The target is a TPR-repeat-containing protein from Clostridium, possibly a single domain of it.

Target sequence: MGKNEEAKEAYKEAIKKYNFLIIKYPYDVKLNFFKANCLRDIEDYEKAEELYEYIIDLDNDALEVYLMRARNRISLNKYEAAKEDLNTVIKLNPAYRKVIELDEQLKEFLSGKSESCYR

Starting antibody Fv, numbered sequentially along each chain: VH: EVQLVESGGGLVQPGKSLKLSCEASGFDFSRDWMHWVRQAPGRGLESVAYISGSGRPTKYADAVKGRFTVSRDNAKNLLFLQMNILKSEDTAMYYCARGRGNLDYWGQGTMVTVSS VL: DIQMTQSPSSLPASLGDRVTINCQASQDLYNDLNWYQQKPGKAPKLLIYYADRLEDGVPSRFSGSGSGRDSSFTISSLESEDIGSYYCQQNHGPLVTFGPGTKLEIK

In silico complex, binder last:
């Protein structure tokens, strides 16, 4: 089994473990977020999307979750939806515009109307 | 006690519309994802749609895309299924169920018959 | 959509028999697989979730196993109240889907 396949098997085992932990703590934002990130890392973007949406339904101020959902949406070719998430991140904390501008993947999806936080 | 009660079923002609409701009680409805699952007479279970707690994320089975709309009113603890352009193959018992895919509670269903 | 199959489609069995129902998925489900019982005229009831976890109040004679694409459901000793239809269901894809069902009958 190659190195990439060994990493995928490790993520699959982690996902199963998170499933059991989430039974006990179904509303725990961190547990659901870790599971969603594992799903994204093995390129199960559709299931990861569902889980990011669940977490945001629980906590609509979860800034880091909006960021990861934006990345996931880019992988799903949902570019306008990803832009909406990045706008939400900046609305929640305007300092994140600089973080997004330094990100090679995300910077292309910034809103053209607000290029800085000076407003 | 958890309760899910479907209503709005009945006899309807092909091409017409019908709106189903599911009234929820006994749990925090706004946190739970909700599903519509149908079962044609003598047939198996078929997922129709789901809707997230906030109501924004929805998904539909291919057979109903563009014809059915799932929605919810969290202030009233109501789940809805708007069924447009009904076909004879839509004839089924329609259940609402709660859960994030582990559907741990189901209503008793409401029957929809599409016949001329 | 994730396609689900079940075998057998119909299963006559005697009281006290060990009964096994198999389920296959078109892709790896990990442990995102559930089992439901539906008695005639009733709504389905969740028995097993995450492949091998027993729902509260479900008798211990019911069990599930497997992961990935292949799963099974077992009744260790069939009782008369176990008559009905059994469905596997994937909880991995965006929309859940069910296997076609297995009708369990006392012969």
């Amino acid at each position: 089994m190659g190195k990439n396949e060994e990493a995928k098997e490790a993520y699959k085992e982690a996902i199963k473990k998170y499933n059991f932990l989430i039974i006990k703590y179904p509303y725990d934002v961190k547990l659901n977020f870790f599971k969603a990130n594992c799903l994204r890392d093995i390129e199960d973007y559709e299931k990861a999307e569902e889980l990011y949406e669940y977490i945001i339904d629980l906590d609509n101020d979860a800034l880091e979750v909006y960021l990861m959902r934006a990345r996931n949406r880019i992988s799903l070719n949902k570019y306008e939806a990803a832009k909406e998430d990045l706008n939400t991140v900046i609305k929640l904390n305007p300092a994140y515009r600089k973080v997004i501008e330094l990100d090679e993947q995300l910077k292309e999806f910034l809103s053209g109307k607000s290029e800085s936080c000076y407003r | 006690e958890v309760q899910l009660v479907e209503s709005g079923g009945g006899l309807v002609q092909p091409g017409k519309s019908l709106k189903l409701s599911c009234e929820a009680s006994g749990f925090d409805f706004s946190r739970d994802w909700m599903h519509w699952v149908r079962q044609a007479p003598g047939r198996g279970l078929e997922s129709v749609a789901y809707i997230s707690g906030s109501g924004r994320p929805t998904k539909y089975a291919d057979a109903v895309k563009g014809r059915f709309t799932v929605s919810r009113d969290n202030a009233k603890n109501l789940l809805f299924l708007q069924m447009n352009i009904l076909k004879s193959e839509d004839t089924a018992m329609y259940y609402c169920a709660r859960g994030r895919g582990n559907l741990d509670y189901w209503g008793q269903g409401t029957m929809v018959t599409v016949s001329s | 959509d994730i396609q689900m199959t079940q075998s057998p489609s119909s299963l006559p069995a005697s009281l006290g028999d060990r009964v096994t129902i198999n389920c296959q998925a078109s892709q790896d489900l990990y442990n995102d697989l559930n089992w439901y019982q539906q008695k005639p005229g009733k709504a389905p009831k969740l028995l097993i979730y995450y492949a091998d976890r027993l729902e509260d109040g479900v008798p211990s004679r019911f069990s599930g196993s497997g992961s990935g694409r292949d799963s099974s459901f077992t009744i260790s000793s069939l009782e008369s109240e176990d008559i009905g239809s059994y469905y596997c269901q994937q909880n991995h894809g965006p929309l859940v889907t069910f296997g076609p069902g297995t009708k369990l009958e006392i012969k």

All structures and binding changes described here are computed predictions, not measurements.

## Step 1: Four replacements across both chains

VH S54Y/P57W/R100M and VL R53L put hydrophobic or aromatic side chains into three loops. The starting antibody has no reliable placement on the target, so the original contacts are unknown. The variant is predicted to bind worse and is dropped. It also lacks a clear pose, leaving the loss unexplained.

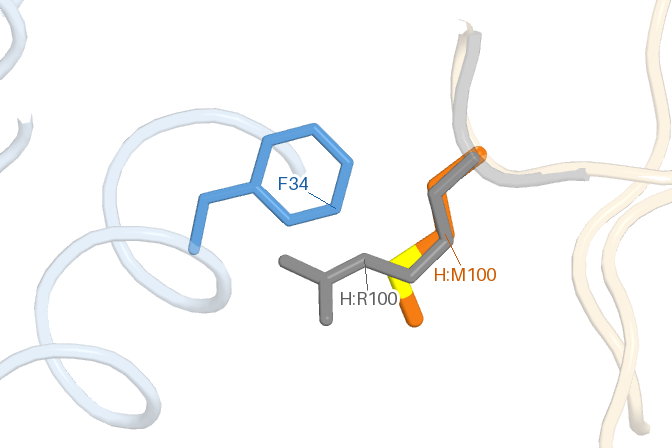
VH R100M near target Phe34, with the old binder laid onto the new pose, the old side chain gray, the new one orange and the target blue. Each close-up shows one of several predicted models, with close polar atoms joined by dashes; a bond that most other predictions lack is treated as absent in the text.

## Step 2: VL position 92

VL H92F exchanges a CDR-L3 histidine, whose partners are unknown, for a nonpolar ring. It comes out behind the parent sequence, which is retained. Neither structure is certain enough to suggest why.

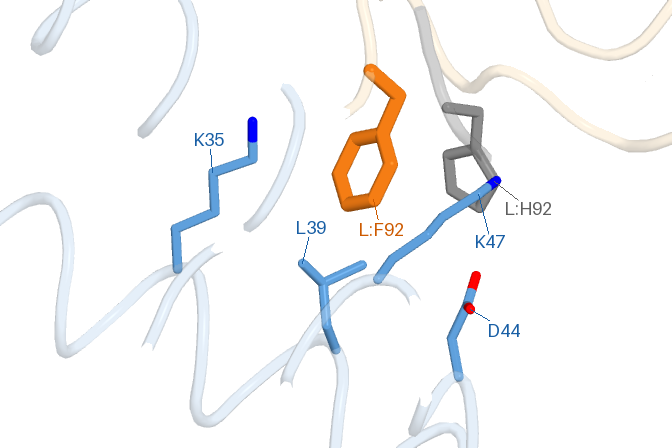
VL H92F with target Lys35, Leu39, Asp44 and Lys47.

## Step 3: VH position 50

VH Y50L replaces a CDR-H2 tyrosine that has no established contacts. Predicted binding is essentially unchanged, so the tyrosine stays. The leucine finds no consistent partner, which may be why it adds nothing.

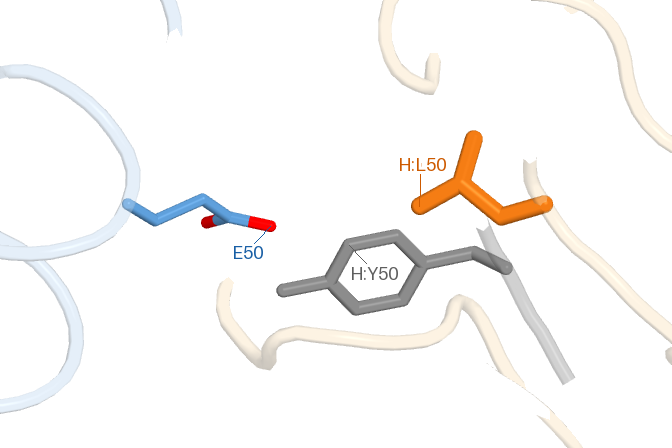
VH Y50L with target Glu50.

## Step 4: VL position 30

VL Y30P puts proline in place of a CDR-L1 tyrosine, again with unknown contacts. The result is a poorer predicted binder and is discarded. Proline may constrain the loop, but there is no dependable pose to check this against.

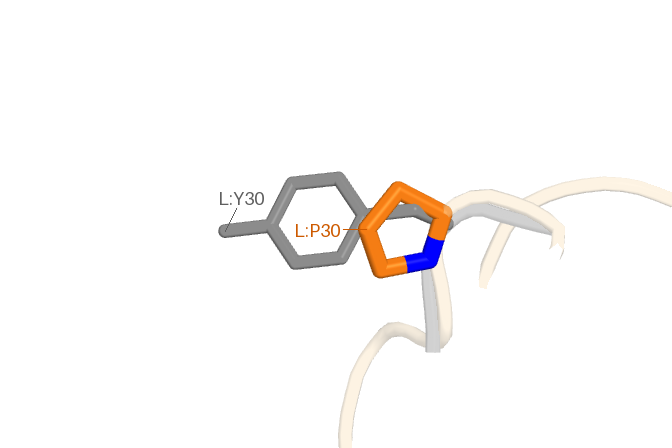
VL Y30P, with the old binder laid onto the new pose and no target residue close enough to draw.

## Step 5: VL position 93

VL G93L adds a side chain to a CDR-L3 glycine with no assignable contacts. The variant is predicted to bind far better and becomes the parent sequence. The antibody now has a defined pose, with VL Leu93 against target Glu46 and Lys47. Charged residues have nonpolar stems, and leucine probably rests on these. Losing glycine's flexibility may also steady the loop.

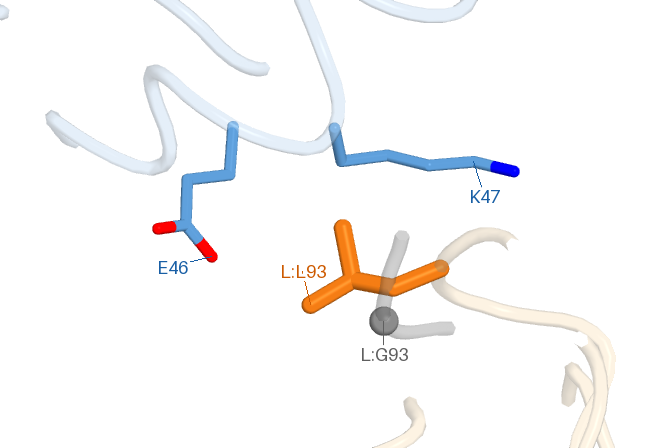
VL G93L with target Glu46 and Lys47.

## Step 6: VL position 92 again

VL H92F is now made in the new parent sequence, where the histidine hydrogen-bonds to target Asp44 and meets target Lys47 through packing and a backbone hydrogen bond. The variant comes out far behind and is dropped. Its placement becomes uncertain, plausibly because phenylalanine cannot supply the hydrogen bond to the aspartate.

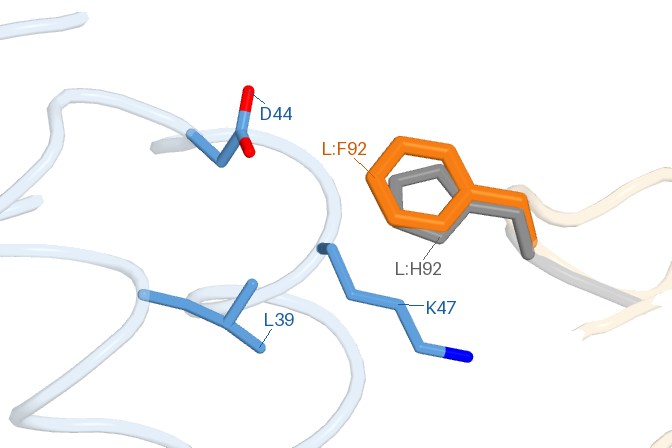
VL H92F with target Leu39, Asp44 and Lys47.

## Step 7: CDR-H2, CDR-H3 and CDR-L1

VH P57R/G101S/L103Y is combined with VL Y30F. VH Pro57 lies against target Glu53, while VH Gly101 and Leu103 have no regular partners. VL Tyr30 touches target Lys12, Ile15, Lys16, Leu39 and Ile42 and hydrogen-bonds to Asp44. The combination is a better predicted binder, and all four replacements are carried forward.

VH Arg57 forms salt bridges with target Glu50 and Glu53, while VH Ser101 and Tyr103 remain unengaged. VL Phe30 keeps the packing on target Lys12, Ile15 and Lys16. Neighboring CDR-L1 contacts disappear, but VH Asp32 gains a hydrogen bond to target Tyr27, and VH Arg56 gains one to the backbone of target Asp57. Charge pairing may contribute, though this step cannot apportion credit.

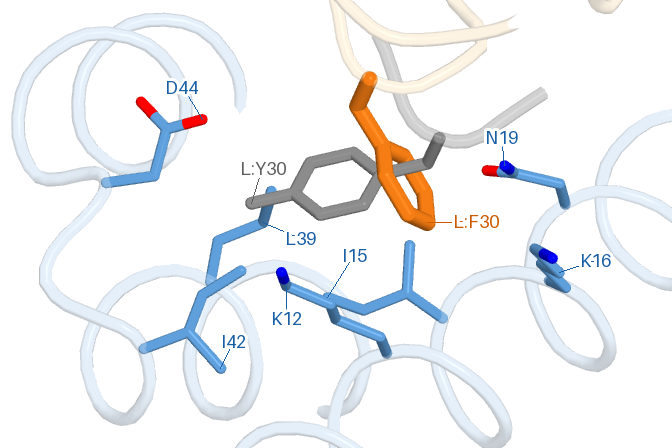
VL Y30F with target Lys12, Ile15, Lys16, Asn19, Leu39, Ile42 and Asp44.

## Step 8: One VH and three VL positions

VH S54Y accompanies VL Y49G/Y50D/L93T. VH Ser54 hydrogen-bonds to target Asp57. Both VL tyrosines rest on target Ile23, with VL Tyr50 also bonding to target Asn19, and VL Leu93 covers target Glu46 and Lys47. The variant is predicted to bind far worse and is set aside.

VH Tyr54 keeps the backbone hydrogen bond but loses the side-chain one. VL Gly49 and Asp50 no longer reach target Ile23, and VL Thr93 only grazes target Glu46. The combined loss of packing is a likely cause.

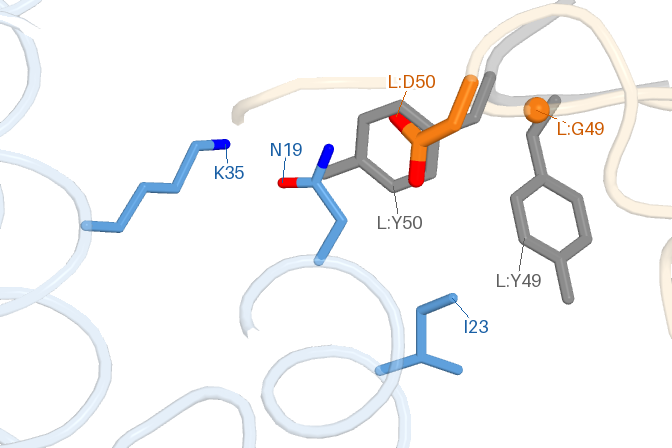
VL Y49G/Y50D with target Asn19, Ile23 and Lys35.

## Step 9: VL position 32

VL D32E lengthens a CDR-L1 aspartate that just reaches target Lys47. It gives a much poorer predicted binder, so aspartate stays. The glutamate forms salt bridges with target Lys35 and Lys47 and packs against Asn19. These contacts do not explain the result, a reminder that added salt bridges need not improve a design.

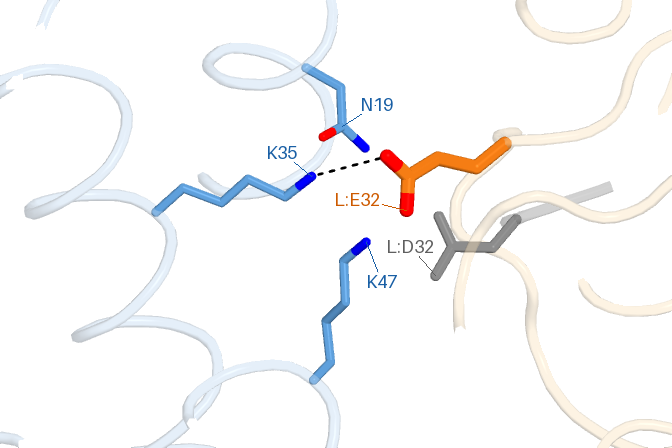
VL D32E with target Asn19, Lys35 and Lys47.

## Step 10: Tryptophan at VL 30

VL F30W enlarges the ring lying on target Lys12, Ile15 and Lys16. It comes out behind and is not kept. Tryptophan touches the same residues, but VH Arg57 loses its salt bridge to target Glu50. The extra bulk may subtly disturb the fit elsewhere.

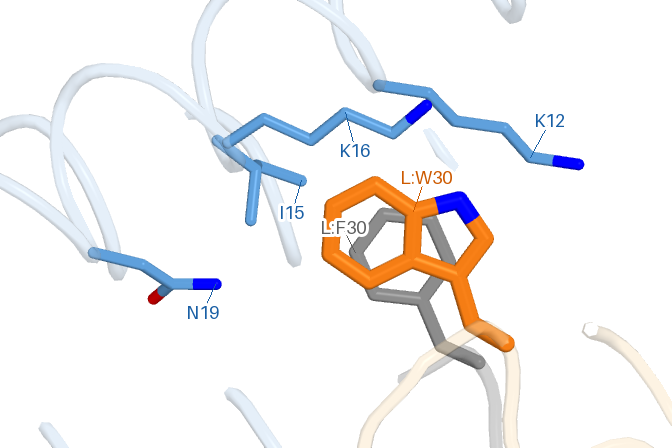
VL F30W with target Lys12, Ile15, Lys16 and Asn19.

## Step 11: CDR-H1, CDR-H2 and CDR-L3

VH R31L/G53K/R57H comes with VL N91D. VH Arg31 lies on target Tyr27, and VH Arg57 pairs with target Glu50 and Glu53. VH Gly53 and VL Asn91 make backbone hydrogen bonds to target Asp57 and Lys47, respectively. Predicted binding is far worse, and the parent sequence stands. No reliable pose remains. Lost charge pairing or crowding at the former glycine could be responsible, but neither is tested alone.

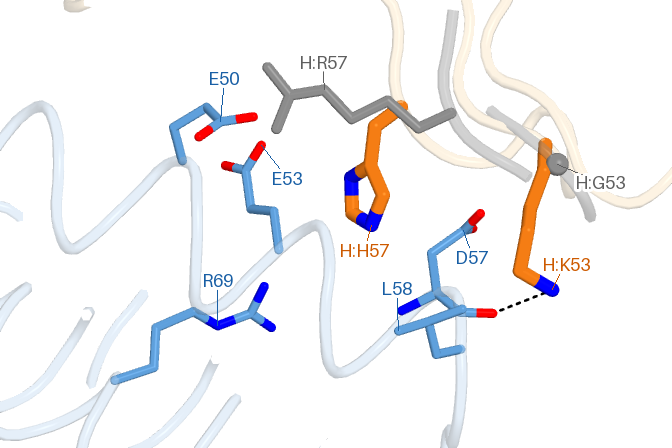
VH G53K/R57H with target Glu50, Glu53, Asp57, Leu58 and Arg69.

## Step 12: Two replacements per chain

VH S52R/R100T joins VL Y49R/Y50W. VH Ser52 hydrogen-bonds to target Asp57, while VH Arg100 bonds to target Asn32, touches Tyr54 and sits near the like-charged Lys35. The VL tyrosines together cover target Asn19 and Ile23. This variant falls far behind in the prediction and is dropped.

The new VL residues preserve the packing, VH Thr100 still touches target Tyr54, and VH Arg52 forms salt bridges with target Glu50 and Glu53. However, VH Gly53, Ser54 and Arg56 all lose hydrogen bonds to target Asp57. That network may matter more than the added charge pairs.

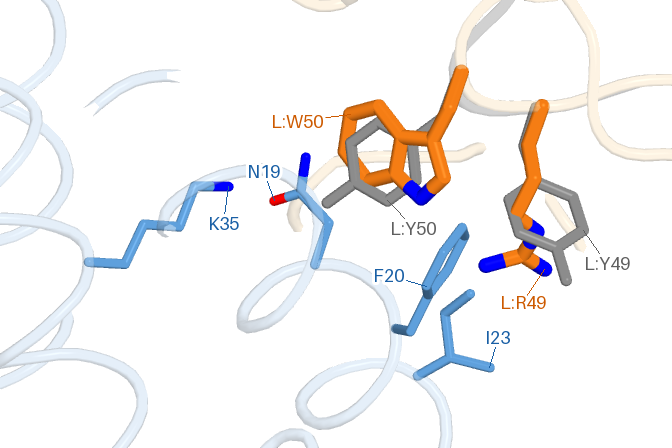
VL Y49R/Y50W with target Asn19, Phe20, Ile23 and Lys35.

## Step 13: VL position 50

VL Y50R replaces the CDR-L2 tyrosine that hydrogen-bonds to target Asn19 and packs against it and Ile23. The variant is a far poorer predicted binder, so tyrosine stays. The pose becomes uncertain. Flexible, charged arginine is probably a poor substitute for a hydroxyl-bearing ring on this partly nonpolar surface.

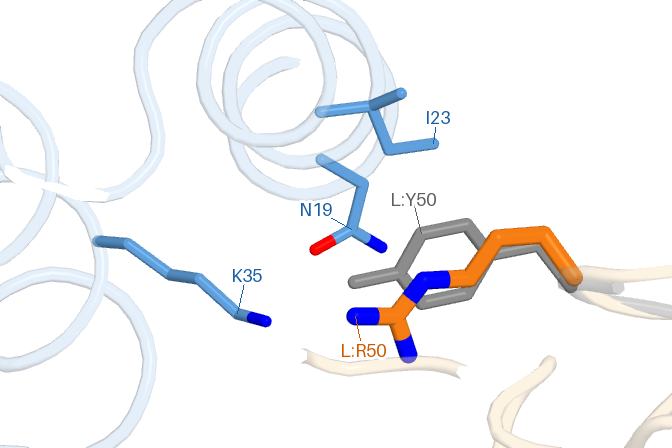
VL Y50R laid onto the earlier design's pose, with target Asn19, Ile23 and Lys35.

## Step 14: VL position 53

VL R53H changes a CDR-L2 arginine that only brushes target Phe20. It comes out ahead in the prediction and enters the parent sequence. Histidine packs against that phenylalanine, and VH Arg31 gains contact with target Leu58. A compact ring likely suits the aromatic neighbor better than a long, charged chain.

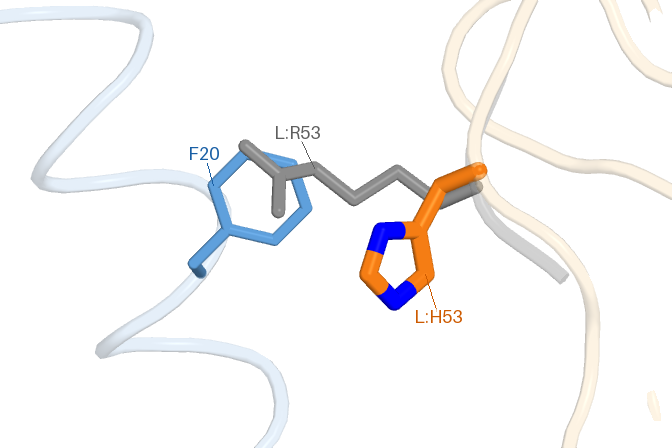
VL R53H with target Phe20.

## Step 15: Glycine at VL 30

VL F30G replaces the ring that meets target Lys12, Ile15 and Lys16. The variant is predicted to bind much worse and is discarded. Glycine makes no lasting contact, and VH Arg57 now sits near the like-charged target Arg69. The missing packing is the simplest explanation.

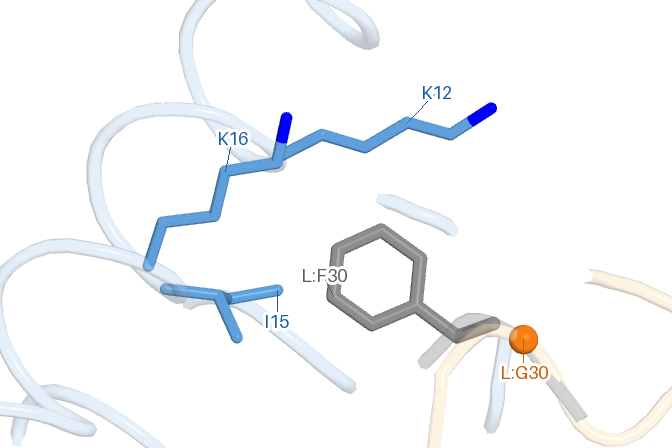
VL F30G with target Lys12, Ile15 and Lys16.

## Step 16: CDR-H2 and CDR-L3

VH Y50P/S54R/R56V is paired with VL N91P. VH Tyr50 skims target Glu50, and VH Ser54 and Arg56 hydrogen-bond to target Asp57, with the arginine also touching target Asn60. The VL Asn91 backbone bonds to target Lys47. The set comes out far behind and is not adopted.

The pose shifts, and neither proline engages the target. VH Arg54 bonds to the backbone of target Asp57, but VH Val56 hardly reaches that residue, and VH Gly53 and Arg31 lose their contacts. Altered loop shapes may be the cause, though no single replacement can be blamed.

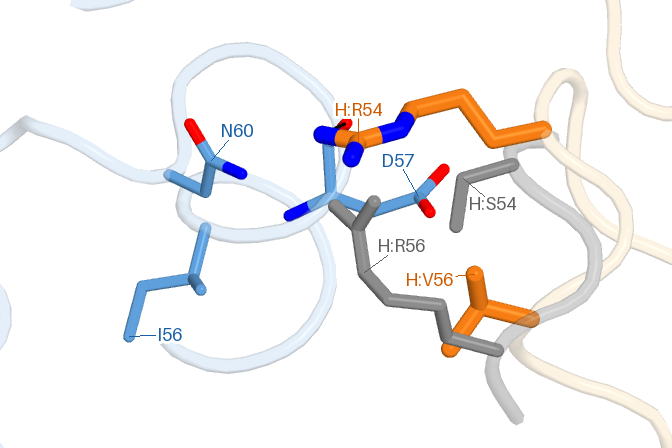
VH S54R/R56V with target Ile56, Asp57 and Asn60.

## Step 17: Tyrosine at VL 30

VL F30Y restores the original tyrosine where phenylalanine contacts target Lys12, Ile15 and Lys16. It is predicted to bind far worse, so phenylalanine stays. Tyrosine now touches only target Lys12, and despite some new contacts elsewhere, VH Arg31 loses target Leu58 and VH Arg100 loses a hydrogen bond to target Tyr27. The hydroxyl appears to fit poorly in this background, although tyrosine packs broadly before step 7.

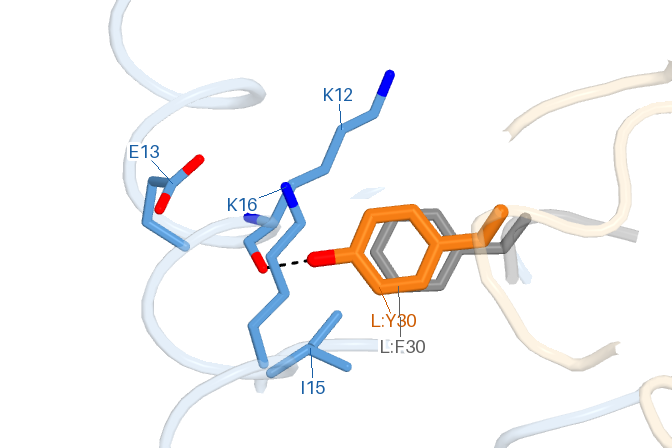
VL F30Y with target Lys12, Glu13, Ile15 and Lys16.

## What the predictions favor

The best design carries VH P57R/G101S/L103Y and VL Y30F/R53H/G93L. It has a confidently modelled interface and is predicted to bind far better than the starting antibody.

Final sequence: VH: EVQLVESGGGLVQPGKSLKLSCEASGFDFSRDWMHWVRQAPGRGLESVAYISGSGRRTKYADAVKGRFTVSRDNAKNLLFLQMNILKSEDTAMYYCARGRSNYDYWGQGTMVTVSS VL: DIQMTQSPSSLPASLGDRVTINCQASQDLFNDLNWYQQKPGKAPKLLIYYADHLEDGVPSRFSGSGSGRDSSFTISSLESEDIGSYYCQQNHLPLVTFGPGTKLEIK

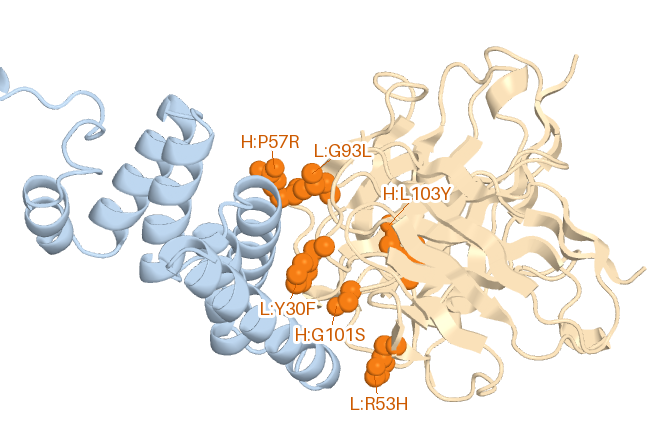
The final complex, with the target pale blue, the binder pale orange and side chains that differ from the start as orange spheres.

The clearest preferences come from single replacements in VL. The predictions favor leucine at 93 against target Glu46 and Lys47, phenylalanine at 30 against target Lys12, Ile15 and Lys16, and histidine at 53 against target Phe20. They also favor rings that can hydrogen-bond: VL His92 for target Asp44, and VL Tyr50 for target Asn19.

The VH evidence comes mostly from combined replacements and is less certain. It supports small residues at VH 52 to 54 that, with VH Arg56, hydrogen-bond to target Asp57. It also supports a positive residue at VH 57 facing target Glu53, and keeping VH Arg31, Asp32 and Arg100 around target Tyr27.

The predictions disfavor removing, enlarging or hydroxylating the ring of VL Phe30, placing a charge at VL 50, lengthening VL Asp32, and gaining salt bridges at the expense of the hydrogen bonds around target Asp57.